Minibinder variants against a Colwelliaceae prephenate dehydrogenase

The target is a protein from Colwelliaceae annotated as prephenate dehydrogenase, and the sequence used here may be a single domain of it. The site is a helical surface on which leucine, isoleucine and alanine side chains lie among acidic and other polar groups.

Target sequence: MADPVEQQLIDNISQLLKRSIVADSALQQLRAEDKAKFSQVFSNDSPFERKANTFQPYIEEIADDLLIWQQSKSKPLLIKLVKKIEQLFKVLTEFESHYTNKG

Starting minibinder, 94 residues: SEENLSPEERRNAQIARAVRFAIKAIEQPDKSEEAKKVVAEAKKLLKEGKFDEAYELVLKFLEKNRENPDLDLFYRLLKYSYQRAVEEYEEALQ

Modelled complex:
Amino acid sequence: MADPVEQQLIDNISQLLKRSIVADSALQQLRAEDKAKFSQVFSNDSPFERKANTFQPYIEEIADDLLIWQQSKSKPLLIKLVKKIEQLFKVLTEFESHYTNKG
Amino acid sequence: SEENLSPEERRNAQIARAVRFAIKAIEQPDKSEEAKKVVAEAKKLLKEGKFDEAYELVLKFLEKNRENPDLDLFYRLLKYSYQRAVEEYEEALQ
Repeated sequence: MADPVEQQLIDNISQLLKRSIVADSALQQLRAEDKAKFSQVFSNDSPFERKANTFQPYIEEIADDLLIWQQSKSKPLLIKLVKKIEQLFKVLTEFESHYTNKG
Repeated sequence: SEENLSPEERRNAQIARAVRFAIKAIEQPDKSEEAKKVVAEAKKLLKEGKFDEAYELVLKFLEKNRENPDLDLFYRLLKYSYQRAVEEYEEALQ
């Protein structure tokens, strides 16, 4: 069985994935209708190395960090991974409030 | 980069990337003999350019092991990445 920290990370990333799939579908629709105002997922500095206009590349970066952390159990990597997870939740929530609640 | 690839080449590159990523999840230190065989065969299929076959092999293994939340996560990510690759390919043909 995975340890409690690892289980919590997997659950958080699973939620991010589920919500990102919906968000990316909504982004595709908005862009096809020329209504998208989100040119980048993050408008400012972010903890991610990736810069993208969809959510999927950010999920991939987080999942890769999880794989590395699972092997190393590095505390600095864990802190960085948690920060990325938190920031992506914030951006998803912001996107969802502007699109899904008003749409 | 994928910008200079034909739609088919881009689709294949996207599938290969997704499969290699899922392989990393299966190659974790606590792996069974079945997992080792799946990884070896998937890598062989990728080298032979059999990208859809590599995808199906790895997806099938992950699907059988979804009771492990870690493998369930990578199952869902692999499936989604493949669907995106196919959708982008089909859009490029229109």

One side of the site runs from target Ile10 to Gln28 and the other from Gln56 to Gln71. The binder meets them with its first helix (positions 21, 24 and 28) and its fourth (positions from 70 to 91). All structures and binding effects described here are computed predictions, not laboratory measurements. Each round applies one or more replacements to the best design so far, called the reference, and compares the variant with it.

Round 1 makes F74L in the binder's fourth helix, where Phe74 rests against target Ala63 and Leu67. The variant comes out far behind the starting design in the prediction, with no reliable placement on the target. Leucine is hydrophobic too, but it probably cannot fill the space that a broad ring occupies beside a residue as small as alanine.

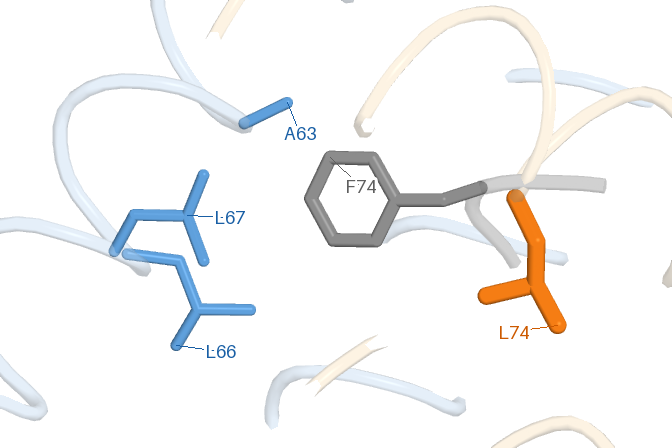
F74L beside target Ala63, Leu66 and Leu67, with the old side chain in gray, the new one in orange and target residues in blue. In every panel, a dashed line is a polar contact in that particular model; the discussion ignores those that don't recur across predictions.

Round 2, Y80I, changes a tyrosine further along that helix, which touches target Ile21 and Gln56. The prediction puts it far behind and settles on no clear complex. The short, branched isoleucine may lack the reach of tyrosine, and it has no hydroxyl to offer polar neighbours.

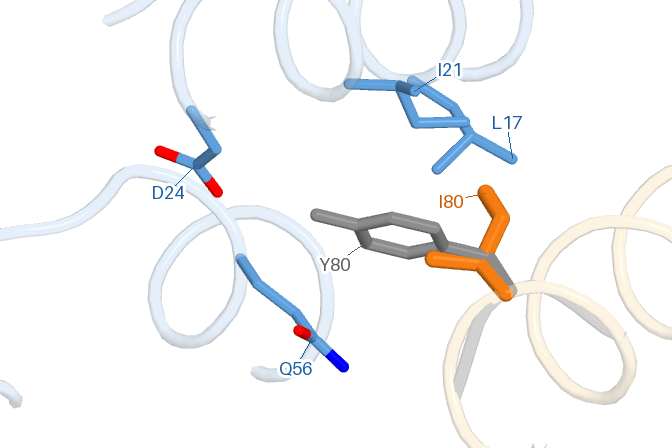
Y80I laid onto the reference pose, with target Leu17, Ile21, Asp24 and Gln56.

In round 3, L77E/R84G replaces binder Leu77, which lies against target Leu17, and binder Arg84, which lies against target Gln56. This pair falls far behind, and its docking is uncertain. A carboxylate is costly to bury on a hydrophobic surface and glycine tends to loosen a helix, so either replacement could contribute.

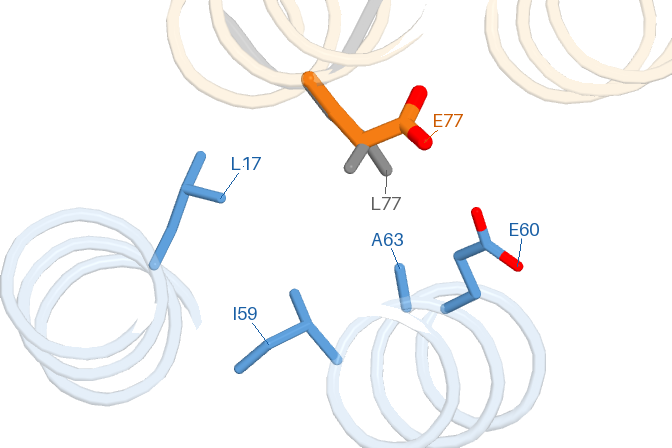
L77E superposed on the reference pose, near target Leu17, Ile59, Glu60 and Ala63.

Round 4 tries F74I at the ring that covers target Ala63 and Leu67. It too comes out far behind, without a dependable binding geometry. Leucine and isoleucine fare alike, which suggests that the size and flat shape of phenylalanine matter beyond its hydrophobicity.

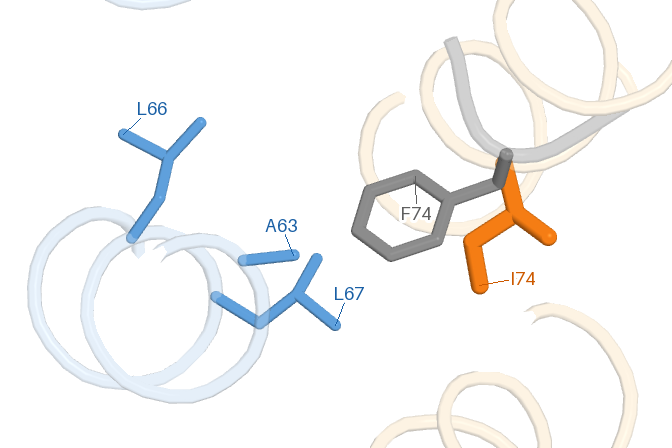
F74I with target Ala63, Leu66 and Leu67.

Round 5 combines F21H/Y80I. Binder Phe21, in the first helix, leans on target Asp64, while binder Tyr80 meets target Ile21 and Gln56. The variant lands far behind and cannot be placed with confidence. Y80I already does this alone, so little can be learned about the histidine.

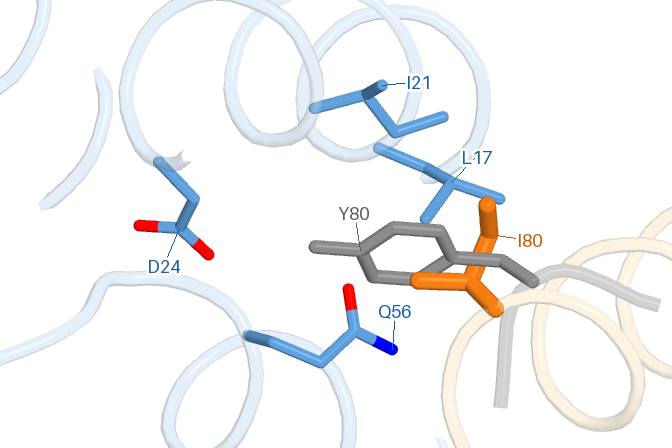
Y80I among target Leu17, Ile21, Asp24 and Gln56.

Round 6, F21D/L73G, alters the same phenylalanine by target Asp64 along with binder Leu73, which covers target Ile13 and Ser14. The result is behind the reference in the prediction, and no trustworthy pose emerges. Aspartate would put one acid next to another, and glycine removes a hydrophobic side chain from a helix. Both are plausible costs, but they are not separated here.

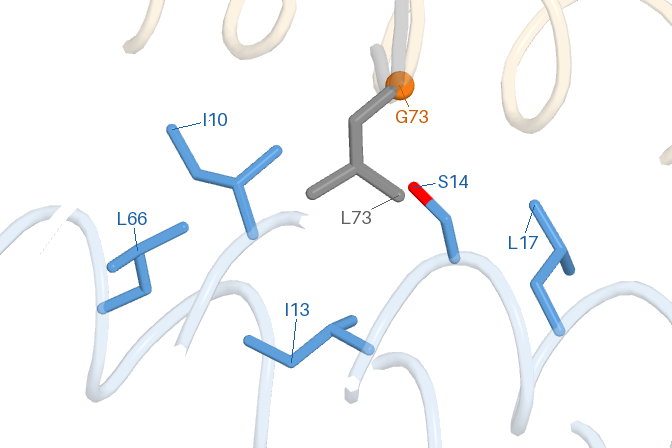
L73G overlaid on the reference pose, with target Ile10, Ile13, Ser14, Leu17 and Leu66.

K24N, in round 7, replaces a first-helix lysine that forms a salt bridge with target Asp64 and lies along target Leu67. It comes out far behind, with the binder's position unresolved. Asparagine is shorter and neutral, so the likely loss is both the positive charge facing the aspartate and the hydrocarbon stretch against the leucine.

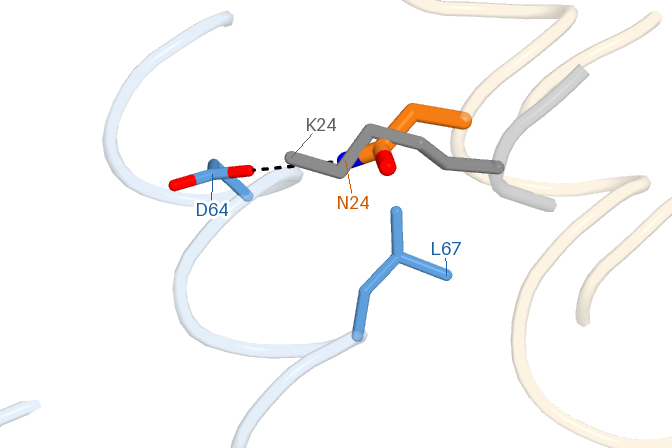
K24N next to target Asp64 and Leu67.

Round 8 makes K24M/Q28L, changing that lysine and binder Gln28, which hydrogen-bonds to target Gln70. The prediction ranks the pair far behind and offers no firm arrangement of the two chains. Neither new side chain can supply the old polar interaction, and hydrophobic bulk seems a poor substitute along this part of the site.

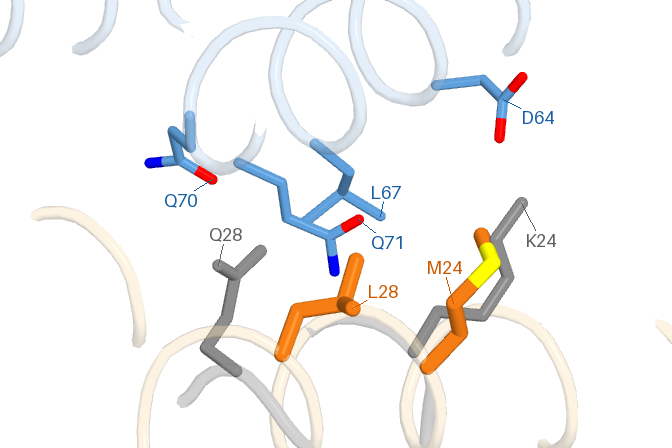
K24M/Q28L laid onto the reference pose, with target Asp64, Leu67, Gln70 and Gln71.

Round 9 is F74L/R76M. Besides the ring over target Ala63 and Leu67, it replaces binder Arg76, which hydrogen-bonds to target Ser14 and touches Leu17. The variant trails far behind, again without a reliable pose. F74L is enough to account for this, leaving the effect of the methionine unknown.

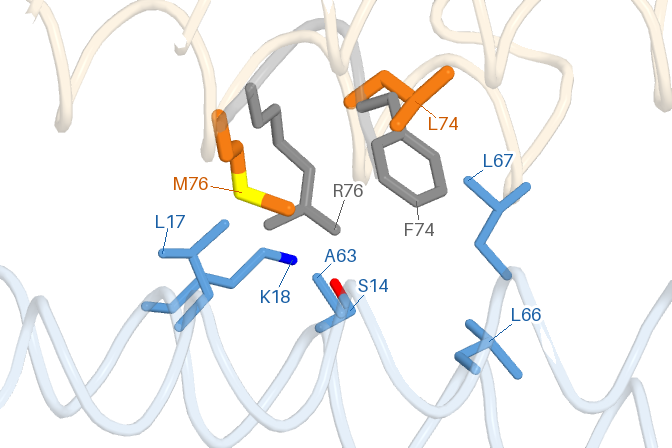
F74L/R76M with target Ser14, Leu17, Lys18, Ala63, Leu66 and Leu67.

In round 10, Q28Y replaces the binder glutamine that hydrogen-bonds to target Gln70. It comes out about level in the prediction and is not carried forward. The tyrosine lies against target Gln70 and Gln71 and hydrogen-bonds to their backbone. This edge of the interface apparently has room for a larger polar residue, which trades one useful interaction for another.

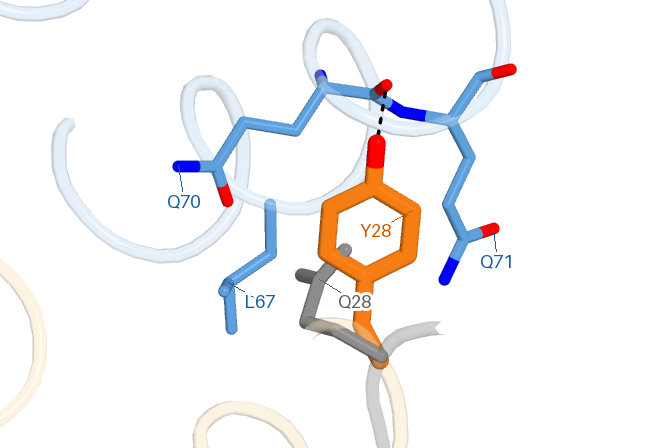
Q28Y beside target Leu67, Gln70 and Gln71.

Round 11, L77Q/R84M, returns to the binder residues touching target Leu17 and Gln56, respectively. The pair finishes far behind, and the modelled complex is doubtful. As in round 3, a polar group takes the place of binder Leu77, which makes lost hydrophobic packing a reasonable suspect, though neither round isolates it.

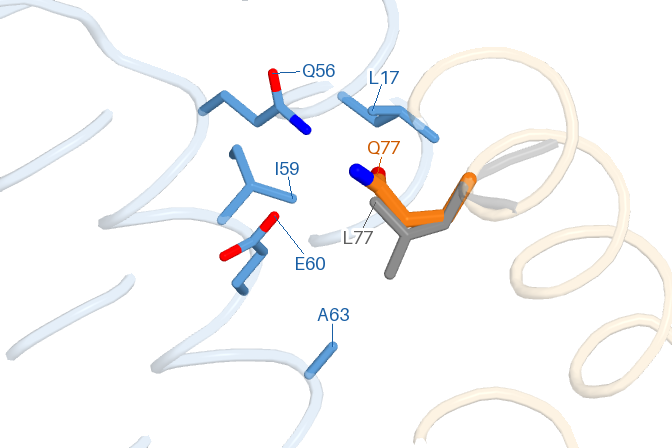
L77Q superposed on the reference pose, with target Leu17, Gln56, Ile59, Glu60 and Ala63.

Round 12 changes only that leucine against target Leu17, with L77Y. The prediction leaves it far behind and finds no convincing fit. Tyrosine may be too bulky or too polar for the space. Every variant tried at this position is consistent with a need for a medium-sized, wholly nonpolar side chain.

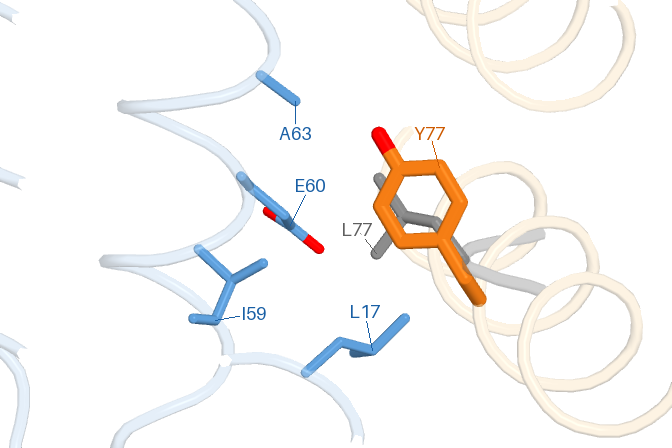
L77Y among target Leu17, Ile59, Glu60 and Ala63.

Round 13 makes D70K/L73M. Binder Asp70 touches target Ile10, hydrogen-bonds to Gln70 and sits near the similarly charged Glu6, while binder Leu73 covers target Ile13 and Ser14. The variant comes out far ahead in the prediction and becomes the reference, so both replacements carry forward. Lys70 keeps the contacts with target Ile10 and Gln70, Met73 keeps those of the leucine, and binder Ala25 now meets target Leu67. Relief of the repulsion from target Glu6 is a likely reason, although the flexible methionine may also help.

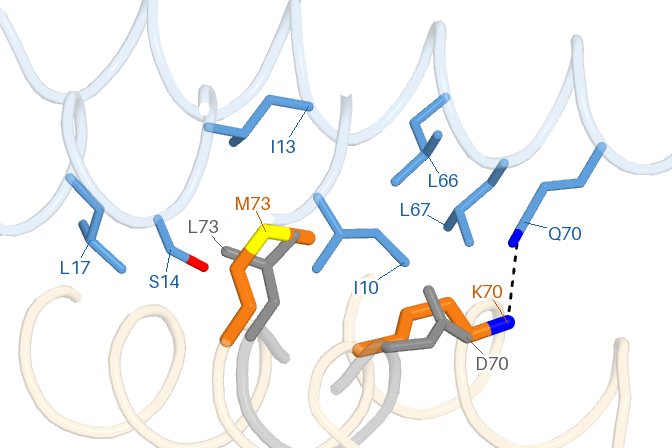
D70K/L73M with target residues including Ile10, Ile13, Ser14 and Gln70.

Round 14, R84A, trims the binder arginine that rests on target Gln56. The prediction is essentially unchanged, and the reference keeps its arginine. Alanine only grazes the glutamine. Elsewhere, binder Leu77 reaches target Ile59 and binder Tyr80 touches target Ser20 and hydrogen-bonds to its backbone, while binder Arg76 loses its bond to target Ser14. The long side chain at 84 seems dispensable, which adds to the suspicion on position 77 in rounds 3 and 11.

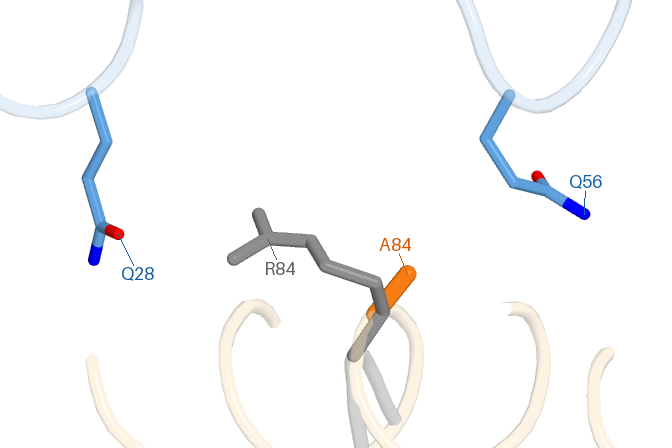
R84A with target Gln28 and Gln56.

Round 15 tries K70Y/Y80I. In the reference, binder Lys70 contacts target Ile10 and Gln70, and binder Tyr80 lies against target Ile21, Asp24 and Gln56, with a hydrogen bond to the aspartate. The variant drops far behind and has no well-defined pose. Y80I could explain this as it does earlier, so tyrosine at 70 cannot be judged separately.

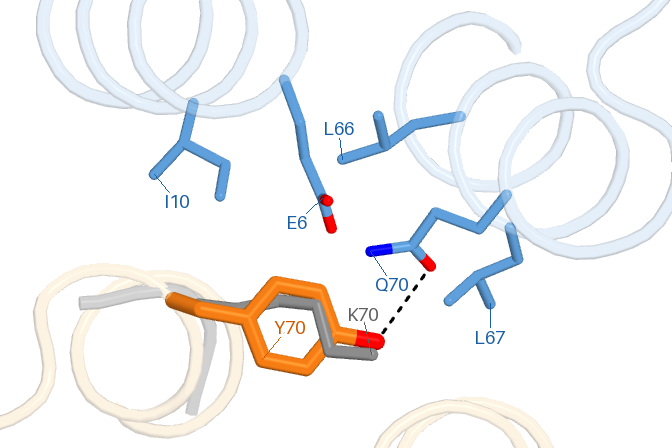
K70Y near target Glu6, Ile10, Leu66, Leu67 and Gln70.

In round 16, the replacements are R76K/R84L. Binder Arg76 hydrogen-bonds to target Ser14 and presses against the similarly charged Lys18, and binder Arg84 touches target Gln56. This design comes out behind in the prediction. It docks differently, with Lys76 forming a salt bridge to target Glu6 and touching Ile10, and Leu84 meeting target Ser14. The new salt bridge belongs to a shifted interface that presumably fits less well overall.

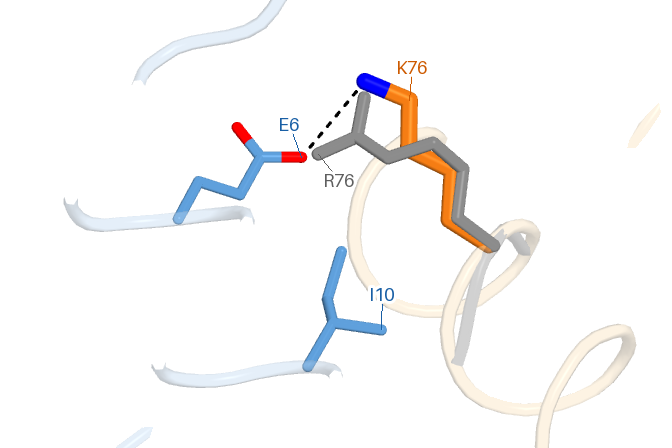
R76K with target Glu6 and Ile10, the old binder laid onto the new pose.

Round 17 puts F74M at the binder position over target Ala63 and Leu67. The prediction places it far behind. Methionine holds no persistent contact with the target, and the hydrogen bond from binder Arg76 to target Ser14 also disappears. A flexible chain seems no better able than the branched ones to stand in for the ring.

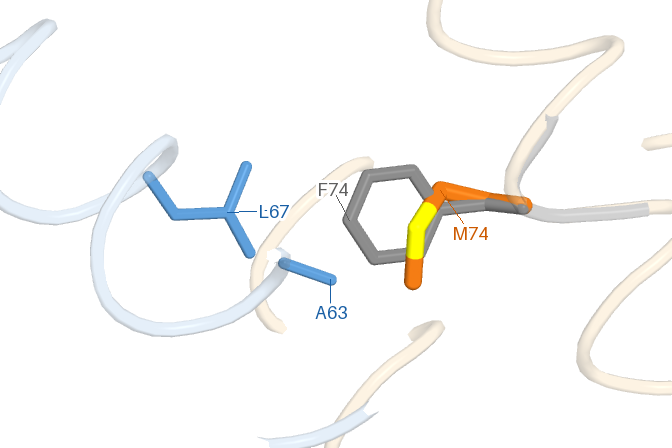
F74M beside target Ala63 and Leu67.

Round 18, F21R, replaces a binder ring that now lies against target Glu60, Ala63 and Asp64. It comes out ahead in the prediction and is kept in the new reference. Arginine runs along both acids and forms a salt bridge with Asp64, probably suiting this negative patch better than a nonpolar ring does. Binder Lys70 gains packing against target Gln70, and binder Phe74 against target Leu66. Meanwhile binder Lys24 gives up its salt bridge, and both it and Ala25 lose touch with target Leu67, so the arginine appears to take over as the aspartate's partner.

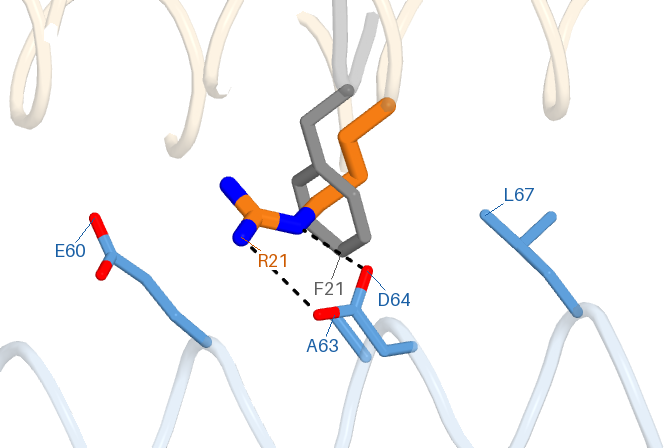
F21R with target Glu60, Ala63, Asp64 and Leu67.

Round 19 reverses two charges with R17E/R76E. Binder Arg17, in the first helix, has no lasting target contact, and binder Arg76 sits against the positive target Lys18. The variant is roughly even with the reference and is not adopted. Glu17 forms a salt bridge with target Arg50 but also approaches target Glu60 and Asp64, while Glu76 merely brushes target Leu17. The favorable and unfavorable charge effects may cancel.

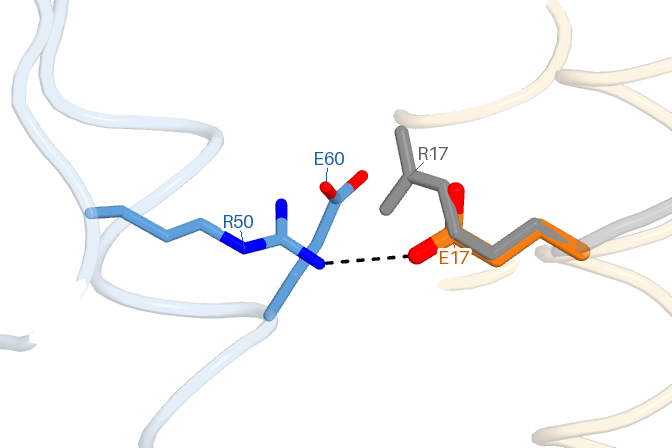
R17E near target Arg50 and Glu60.

The best design overall is the round 18 variant, F21R/D70K/L73M relative to the start. It comes out far ahead of the starting design in the prediction, and its interface is modelled with confidence.

Final sequence: SEENLSPEERRNAQIARAVRRAIKAIEQPDKSEEAKKVVAEAKKLLKEGKFDEAYELVLKFLEKNRENPKLDMFYRLLKYSYQRAVEEYEEALQ

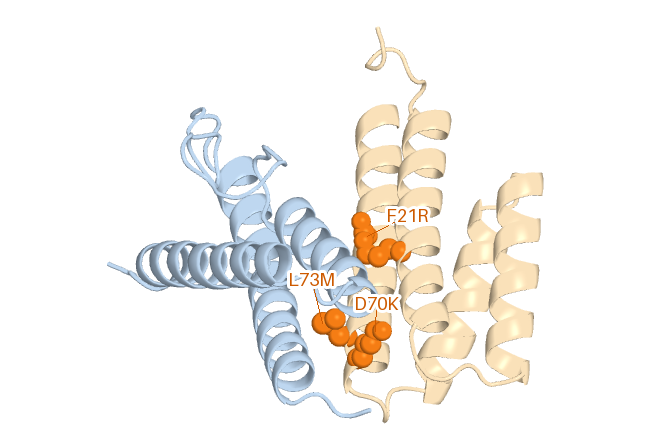
The whole final complex, with the target in pale blue, the binder in pale orange and side chains that differ from the start as orange spheres.

Against this target, the predictions favor a hydrophobic strip on the binder's fourth helix. It consists of phenylalanine at 74 over target Ala63, Leu66 and Leu67, leucine at 77 on target Leu17, and tyrosine at 80 against target Ile21 with a hydrogen bond to Asp24. Methionine at 73, on target Ile13 and Ser14, and lysine at 70, by target Ile10 and Gln70, are favored as a pair. On the first helix, the preference is for a long, positive side chain that reaches target Asp64, best supplied here by arginine at 21.

There is more latitude at binder position 28, where glutamine and tyrosine fare alike, and at 84, which accepts alanine. The predictions argue against aliphatic substitutes for the rings at 74 and 80, polar or oversized residues at 77, and leaving target Asp64 without a positive partner. On the weaker evidence of paired replacements, they also disfavor glycine in the fourth helix and acids at 21 or 70, close to the target's own negative charges.